Engineer: The toxin HigB-2 presents hydrophobic side chains interspersed with acidic and basic ones. How does a nanobody cover the former without leaving buried charges unpaired?

The target sequence is: MTREFIGLPEFLNRWYKAGLNDNDLCELELYLCKYPEKGVLIKGTDGLRKIRWKRESKGKSGGMRVLYVDFLYFEKIYLISVYTKSDKANISNREKKDIKKLIELLKNELERKRIK

The starting nanobody, numbered sequentially rather than by an antibody scheme, is: EVQLVESGGGLVQAGGSLRLSCAASGFTFMIAFLTWYRQAPGKEREWVAAIGKFGRADYADSVKGRFTISRDNSKNTVYLQMNSLKPEDTAVYYCNVNTPRARYSTDSYWGQGTQVTVSS

Predicted starting complex, target first:
């Protein structure tokens, strides 16, 4: 499968602040191109997925959580955020509702551009 | 067009508090990464605090425990609550917003700044 990846500014900031690099990002892209459906769907968000991401180059256990949205029809994956389990244990119902609105905004923007 | 307008600056005694606001328009606020910077006379602009979509905040060591960044998505506004102010906090405070442009690049926008002066 092919996908174009779009990293939101929050994802980019947290990825590099966590000590991950461009090679790590390339590995994530290859994984998600091969297995875009592997992430657990977060109930109440209408499309947010979470995967556990292991950092081979850092030696840290526990790993990262990557939040993403796969818009299959548009062949695009939005990388939303990344965090460790100690940084954030759960996504609240209020956050889920906000993310649902975000996903809808992203979809509408993609649909608007395609009409051209 | 993107517009960022800071407010809430002023003169305050050491130990006092101020709340800065940055009102934003012209972009999708919910996807933005929101940051406060400051610049004292004769110094380089320095990072102060940042907040993302999930309300998770990061702080410079010099302000941890004293400053709190927050966002109100319904008002398209980011705030900086500054407590226990010190003369060293005297600076022009700038709102900075990063929005996605393409793939892994972003557009960066800056407000005009608001002066904070802390007297001893």
């Amino acid at each position: 499968m092919t996908r174009e990846f779009i990293g939101l500014p929050e994802f980019l900031n947290r990825w590099y602040k966590a000590g991950l690099n461009d090679n790590d990002l390339c590995e994530l892209e290859l994984y998600l191109c091969k297995y875009p459906e592997k992430g657990v769907l977060i109930k109440g968000t209408d499309g947010l997925r979470k995967i556990r991401w292991k950092r081979e180059s850092k030696g840290k256990s526990g790993g990262m959580r990557v939040l993403y949205v796969d818009f299959l029809y548009f062949e695009k994956i939005y990388l939303i955020s990344v965090y460790t389990k100690s940084d954030k244990a759960n996504i609240s119902n209020r956050e889920k509702k906000d993310i649902k609105k975000l996903i809808e905004l992203l979809k509408n923007e993609l649909e608007r551009k395609r009409i051209k | 067009e993107v517009q960022l307008v800071e407010s809430g600056g002023g003169l305050v005694q050491a130990g006092g508090s101020l709340r800065l606001s940055c009102a934003a328009s012209g972009f999708t606020f919910m996807i933005a990464f929101l940051t406060w910077y400051r610049q004292a006379p004769g110094k380089e602009r320095e990072w102060v605090a940042a907040i993302g979509k999930f309300g998770r905040a990061d702080y410079a060591d010099s302000v941890k425990g004293r400053f709190t960044i927050s966002r109100d998505n319904s008002k398209n506004t980011v705030y900086l609550q500054m407590n226990s102010l010190k003369p060293e906090d005297t600076a022009v405070y700038y709102c900075n917003v990063n929005t996605p442009r393409a793939r892994y690049s972003t557009d960066s926008y800056w407000g005009q700044g608001t002066q904070v002066t802390v007297s001893s």

Analyst: Initially, its CDR1 and CDR2 lie around the target's E10 and L102, while CDR3 runs alongside the target's strand at G7. All structures and binding changes here are computed, not measured.

Engineer: Take D to R at position 58, N to R at 98 and Y to S at 104. The binder's D58 pairs with target R14, N98 touches target P9, and Y104 nestles among target F5, G7, L12, L25 and L79, hydrogen-bonding to E29. How is recognition affected?

Analyst: Predicted recognition suffers greatly, with no reliable pose. Serine probably leaves that pocket empty, while R58 would face another positive charge.

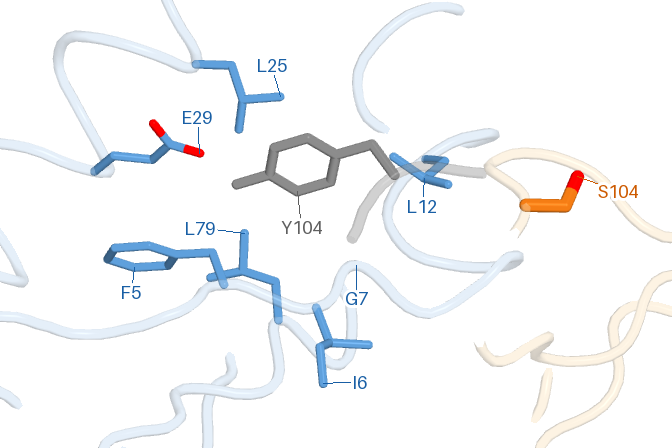
Y to S at 104, overlaid on the earlier pose near target F5, L25 and E29, with the old side chain gray, the new orange and target residues blue. Dashes in these pictures mark polar contacts in a single prediction; the description keeps to bonds found in a majority of the models.

Engineer: Would you expect F to Y at position 33 and N to Q at 98 to destabilise the complex? Both touch target P9, and F33 also meets E10 and N13.

Analyst: No, it is likely stabilised, making this the current lead. Y33 keeps those contacts, and Q98 adds a hydrogen bond to target N13, perhaps through its longer reach. Either replacement could be responsible.

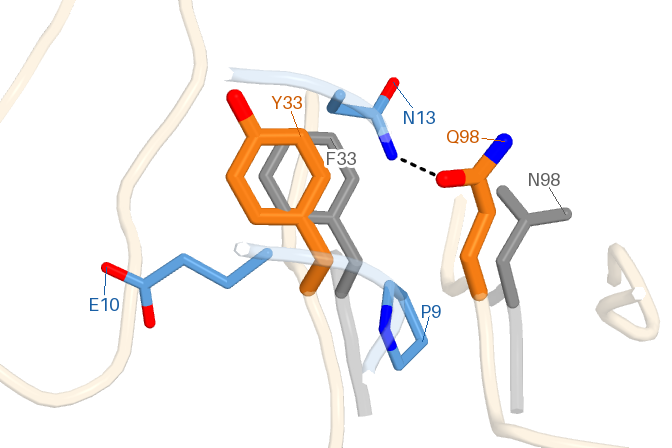
F to Y at 33 and N to Q at 98, beside target P9, E10 and N13.

Engineer: Is the binder improved by K to I at position 53, R to D at 56 and T to V at 99? K53 pairs with target E10, R56 lies against R14 and K88, and T99 grazes P9.

Analyst: It appears not; predicted binding hardly changes. I53 and D56 retain backbone hydrogen bonds to target E10 and R14 respectively, and V99 stays marginal. Neither positive charge seems essential.

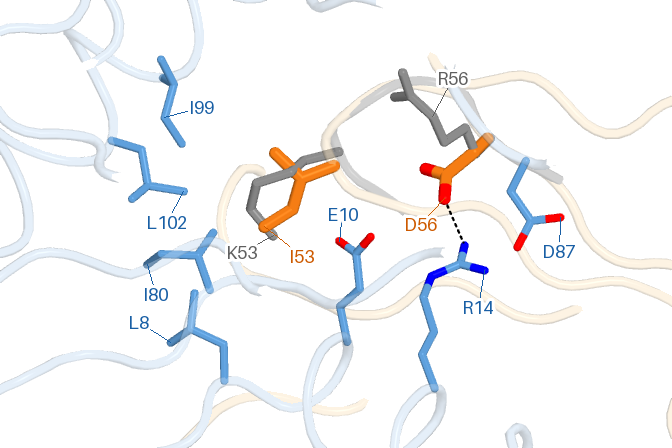
K to I at 53 and R to D at 56, near target E10, R14 and L102.

Engineer: Would G to D at position 52, R to G at 103 and Y to I at 104 be preferred? G52 skims target E10 and R14. R103 pairs with target E4 and bonds backbone to backbone with G7, beside Y104's pocket.

Analyst: No, the current lead is predicted to bind far better. I104 leaves the pocket and the G7 bond disappears, suggesting CDR3 loses its anchor. D52 pairs with target R14 but sits near the similarly charged E10.

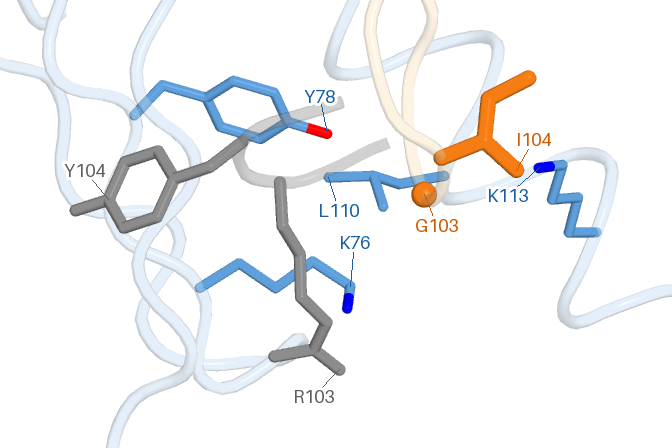
Y to I at 104 and R to G at 103, with the old binder overlaid on the new pose near target Y78 and K113.

Engineer: What about recognition with K to L at position 53, P to Y at 100 and T to V at 106? K53 pairs with target E10, P100 touches L8 and P9, and T106 touches P9.

Analyst: It looks essentially the same in the prediction. L53 keeps the backbone bond, V106 still meets target P9, and Y100 reaches target I6, Y78, L106 and E109. Those added contacts don't explain the unchanged result.

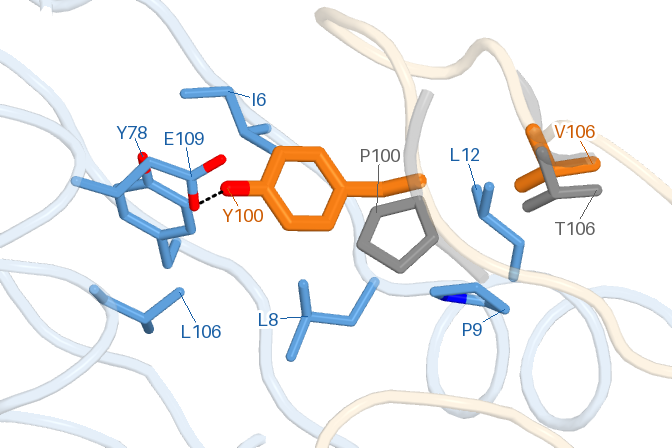
P to Y at 100 and T to V at 106, near target I6, P9 and Y78.

Engineer: Would Y to T at position 33, R to F at 103 and Y to F at 104 destabilise the complex? The originals contact target P9, E4 and the pocket, respectively.

Analyst: Yes, severe destabilisation is predicted, without a dependable pose. Phenylalanine cannot hydrogen-bond to target E29, and threonine offers less surface at 33; both might contribute.

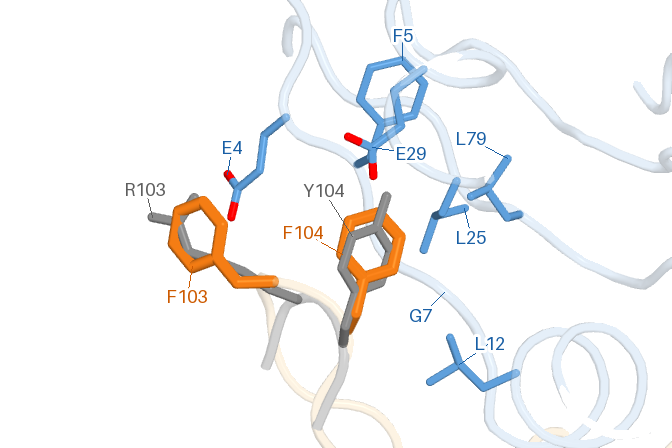
Y to F at 104 and R to F at 103, near target E4, F5 and E29.

Engineer: Is the binder improved by P to A at position 100 and R to Y at 103? P100 rests on target L8 and P9, and R103 pairs with E4.

Analyst: It appears not; predicted binding worsens. Y103 keeps the G7 bond and hydrogen-bonds to target E4, but A100 scarcely reaches L8 or P9. Thinner packing or the lost salt bridge could matter.

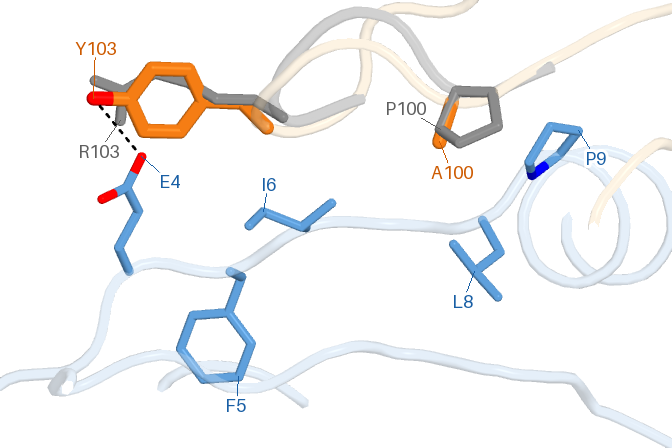
R to Y at 103 and P to A at 100, near target E4, L8 and P9.

Engineer: Would a variant with Y to D at position 33 and Y to T at 104 be preferred? Y33 covers target P9, E10 and N13, while Y104 fills the pocket.

Analyst: No, the current lead is expected to bind far better, and no trustworthy pose emerges. Aspartate may repel target E10, and threonine is probably too short for the pocket.

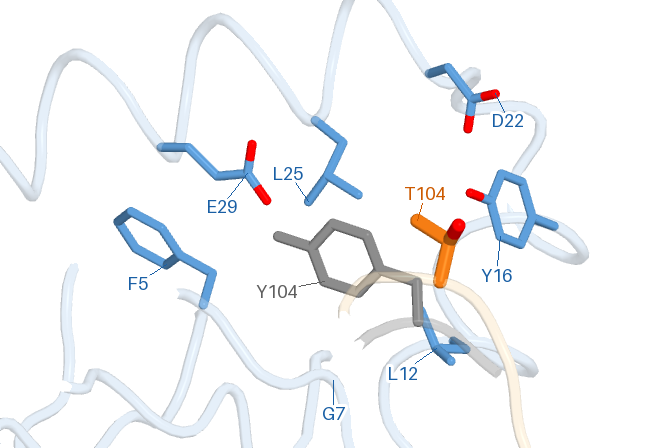
Y to T at 104, near target L12, L25 and E29.

Engineer: How does recognition respond to I to L at position 31, Y to W at 33 and Y to P at 104? I31 touches target L8 and L102, Y33 covers P9, and Y104 bonds to E29.

Analyst: Predicted recognition suffers. L31 loses target L8 and P104 leaves the pocket. W33 adds contact with target R14 and a hydrogen bond to N13, which may partly compensate.

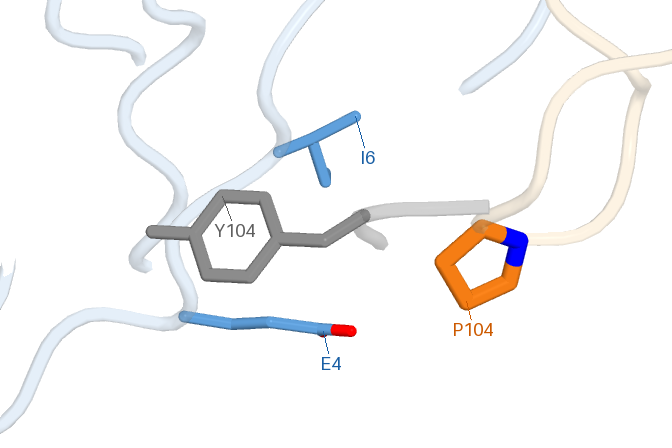
Y to P at 104, with the old binder overlaid on the new pose near target E4 and I6.

Engineer: Would Y to F at position 33, T to N at 99 and Y to R at 104 destabilise the complex? Y33 covers target P9, T99 grazes it, and Y104 occupies the pocket.

Analyst: Yes, it is likely destabilised greatly, with no credible pose. The starting binder accommodates F33, so I suspect arginine's charge among the pocket's leucines, despite target E29 nearby.

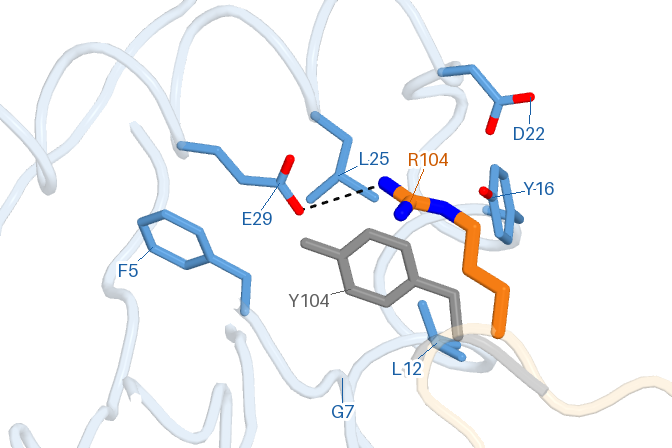
Y to R at 104, near target L12, L25 and E29.

Engineer: Is the binder improved by F to S at position 54 and Y to M at 104? F54 contacts a patch including target L67, I91 and I99; Y104 spans the pocket.

Analyst: It appears not; predicted binding worsens sharply. S54 hydrogen-bonds to target E10 instead. M104 touches only target F5, I6 and G7, suggesting hydrophobicity alone cannot replace the tyrosine.

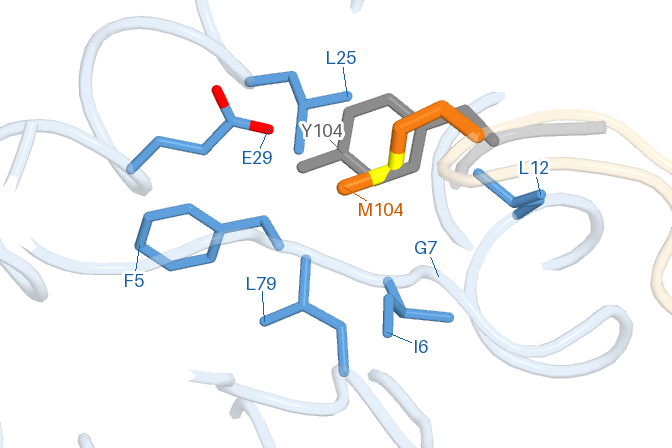
Y to M at 104, near target F5, G7 and E29.

Engineer: Would I to T at position 31 and R to S at 56 be preferred? I31 meets target L8 and L102, and R56 meets R14 and K88.

Analyst: No; neither design is predicted to bind better. Both new residues make only glancing contact, so the original side chains probably contribute little.

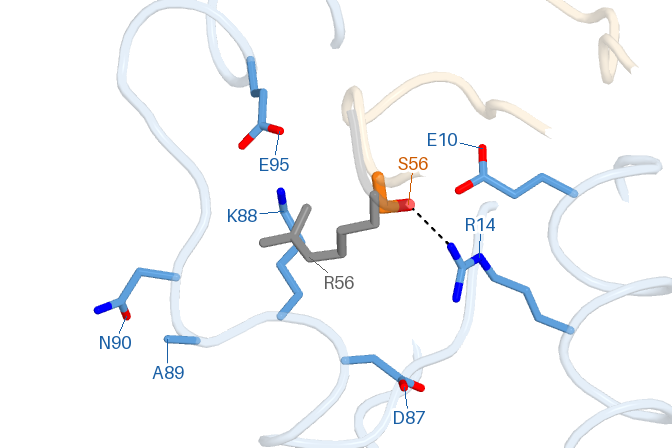
R to S at 56, near target R14, D87 and K88.

Engineer: What happens to recognition with Y to F at position 33, G to R at 52 and F to D at 54? Y33 touches target E10, G52 skims it, and F54 lies against L67 and I99.

Analyst: It suffers greatly in the prediction, and the pose is unresolved. Arginine may crowd target R14, while aspartate brings charge to a hydrophobic patch near E10.

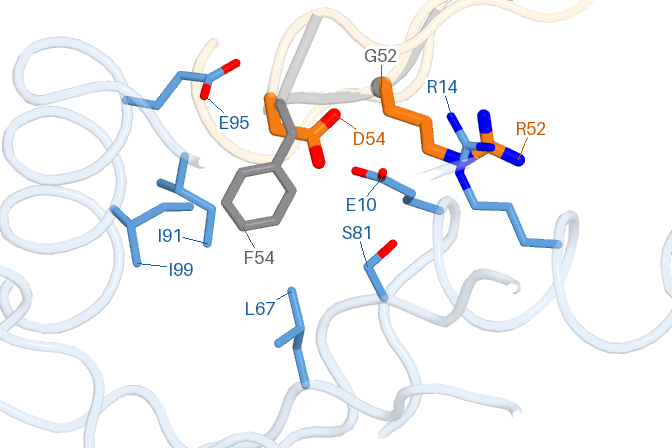
F to D at 54 and G to R at 52, overlaid on the earlier pose near target E10, R14 and I99.

Engineer: Would G to N at position 52 and G to E at 55 destabilise the complex? G52 skims target E10 and R14, and G55 skims E95.

Analyst: Yes, major destabilisation is predicted, with no convincing pose. The glycines may provide clearance or permit the CDR2 turn, and E55 could repel target E95.

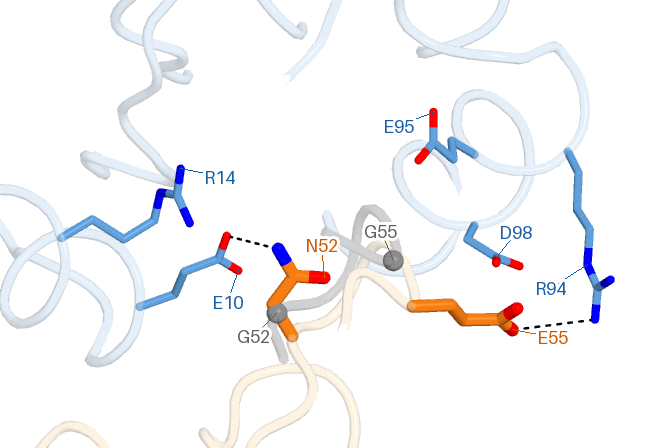
G to N at 52 and G to E at 55, near target E10, R14 and E95.

Engineer: Is the binder improved by I to T at position 31, K to I at 53 and P to L at 100? I31 and P100 touch target L8, while K53 pairs with E10.

Analyst: It appears so computationally, and this becomes the current lead. T31 makes light contact, I53 keeps the backbone bond, and L100 reaches target I6. The first two replacements also occur in neutral variants, hinting at leucine's packing without isolating it.

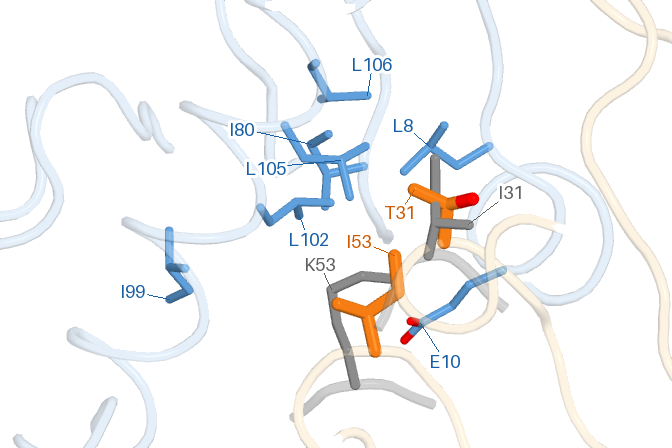
K to I at 53 and I to T at 31, near target E10, L102 and L105.

Engineer: Would F to T at position 54 and R to F at 103 be preferred? F54 now touches target L67, I80 and I99, and R103 pairs with E4.

Analyst: Yes, this variant is predicted to bind better and becomes the current lead. T54 hydrogen-bonds to target E10, possibly satisfying the carboxylate that K53 previously paired with. F103 keeps the G7 bond without the salt bridge. Their separate contributions are unknown.

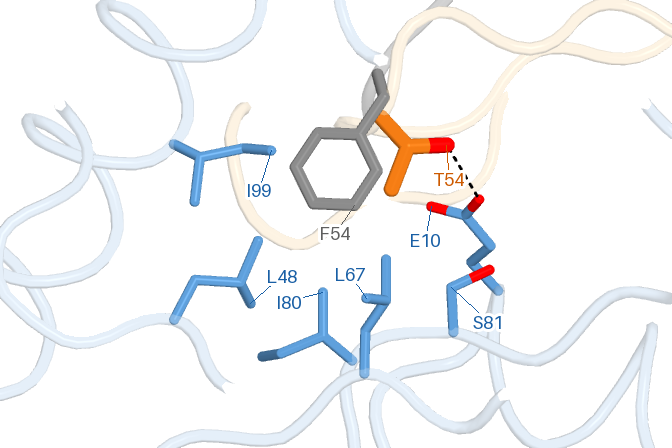
F to T at 54, near target E10, L67 and I99.

Engineer: How do M to R at position 30, T to L at 54 and T to R at 106 affect recognition? M30 touches target D98, K101 and L102, T54 bonds to E10, and T106 meets P9.

Analyst: Predicted recognition suffers. R30 pairs with target D98 but approaches the positive K101, and L54 abandons E10. R106 bonds to target G7 while F103's bond there disappears. Those lost hydrogen bonds may outweigh the gains.

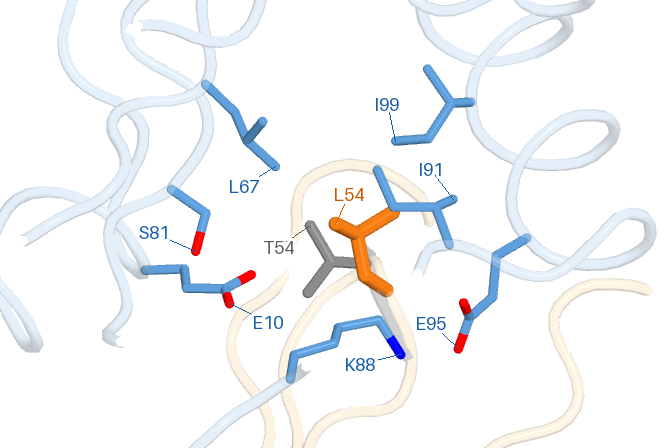
T to L at 54, near target E10, K88 and I99.

Engineer: Would M to V at position 30, R to L at 56 and F to Y at 103 destabilise the complex? M30 touches target D98, K101 and L102, R56 pairs with D87 near R14, and F103 meets E4 and G7.

Analyst: No, it is likely stabilised, and all three enter the current lead. V30 retains target L102, Y103 keeps the G7 bond, and L56 settles against R14, Y83, D87 and K88. That packing, without charge repulsion, may help.

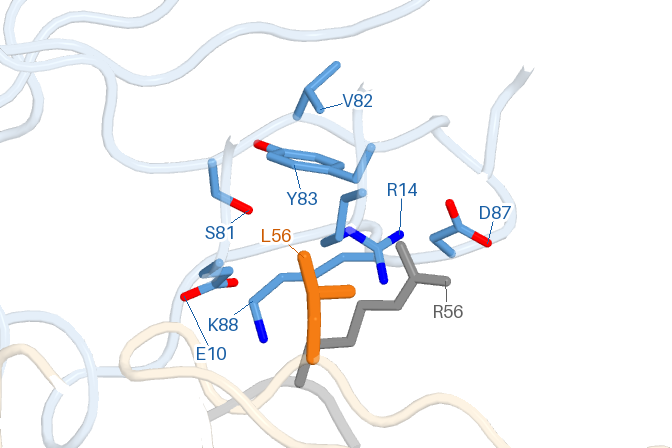
R to L at 56, near target R14, Y83 and K88.

Engineer: Is the binder improved by Y to Q at position 33 and Y to W at 104? Y33 covers target P9, E10 and N13; Y104 fills the pocket and bonds to E29.

Analyst: It appears not; predicted binding worsens greatly. Q33 keeps those contacts, but W104 moves out to target K113 and the G7 bond disappears. Tryptophan is probably too bulky.

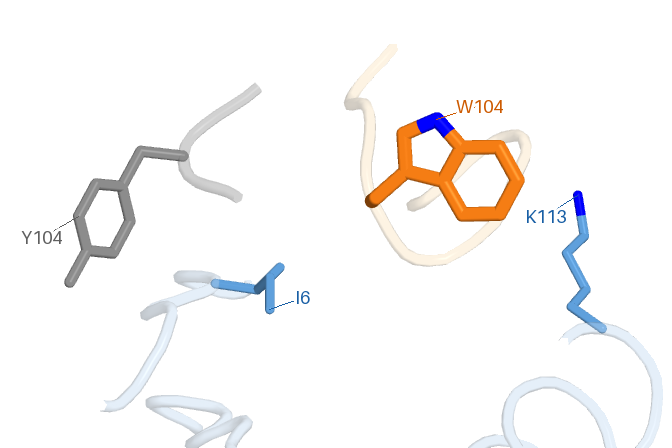
Y to W at 104, with the old binder overlaid on the new pose near target I6 and K113.

Engineer: Which design is best overall, and what does this target want?

Analyst: The current lead, with V30, T31, Y33, I53, T54, L56, Q98, L100 and Y103, has a confidently modelled interface and is predicted to bind far better than the start.

Its sequence is: EVQLVESGGGLVQAGGSLRLSCAASGFTFVTAYLTWYRQAPGKEREWVAAIGITGLADYADSVKGRFTISRDNSKNTVYLQMNSLKPEDTAVYYCNVQTLRAYYSTDSYWGQGTQVTVSS

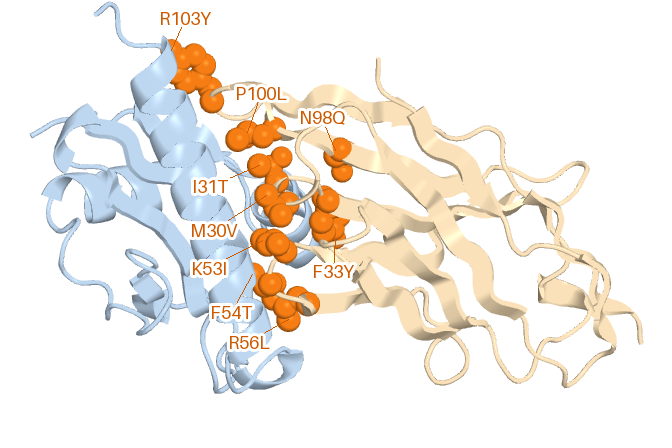
The final complex, with the target pale blue, the binder pale orange and side chains differing from the start as orange spheres.

Analyst: The predictions favor tyrosine at binder position 104, filling the hydrophobic pocket and bonding to target E29. Every variant replacing it fares worse, although each carries other replacements too. Position 103 supplies a backbone bond to target G7 and tolerates several large side chains.

They also favor an aromatic residue at 33 and glutamine at 98 around target P9 and N13, threonine at 54 for target E10, and aspartate retained at 58 for target R14. Aliphatic side chains suit binder positions 30, 53, 56 and 100. They suggest avoiding side chains at the glycines 52 and 55, new charges beside like charges, and anything that displaces the tyrosine from its pocket.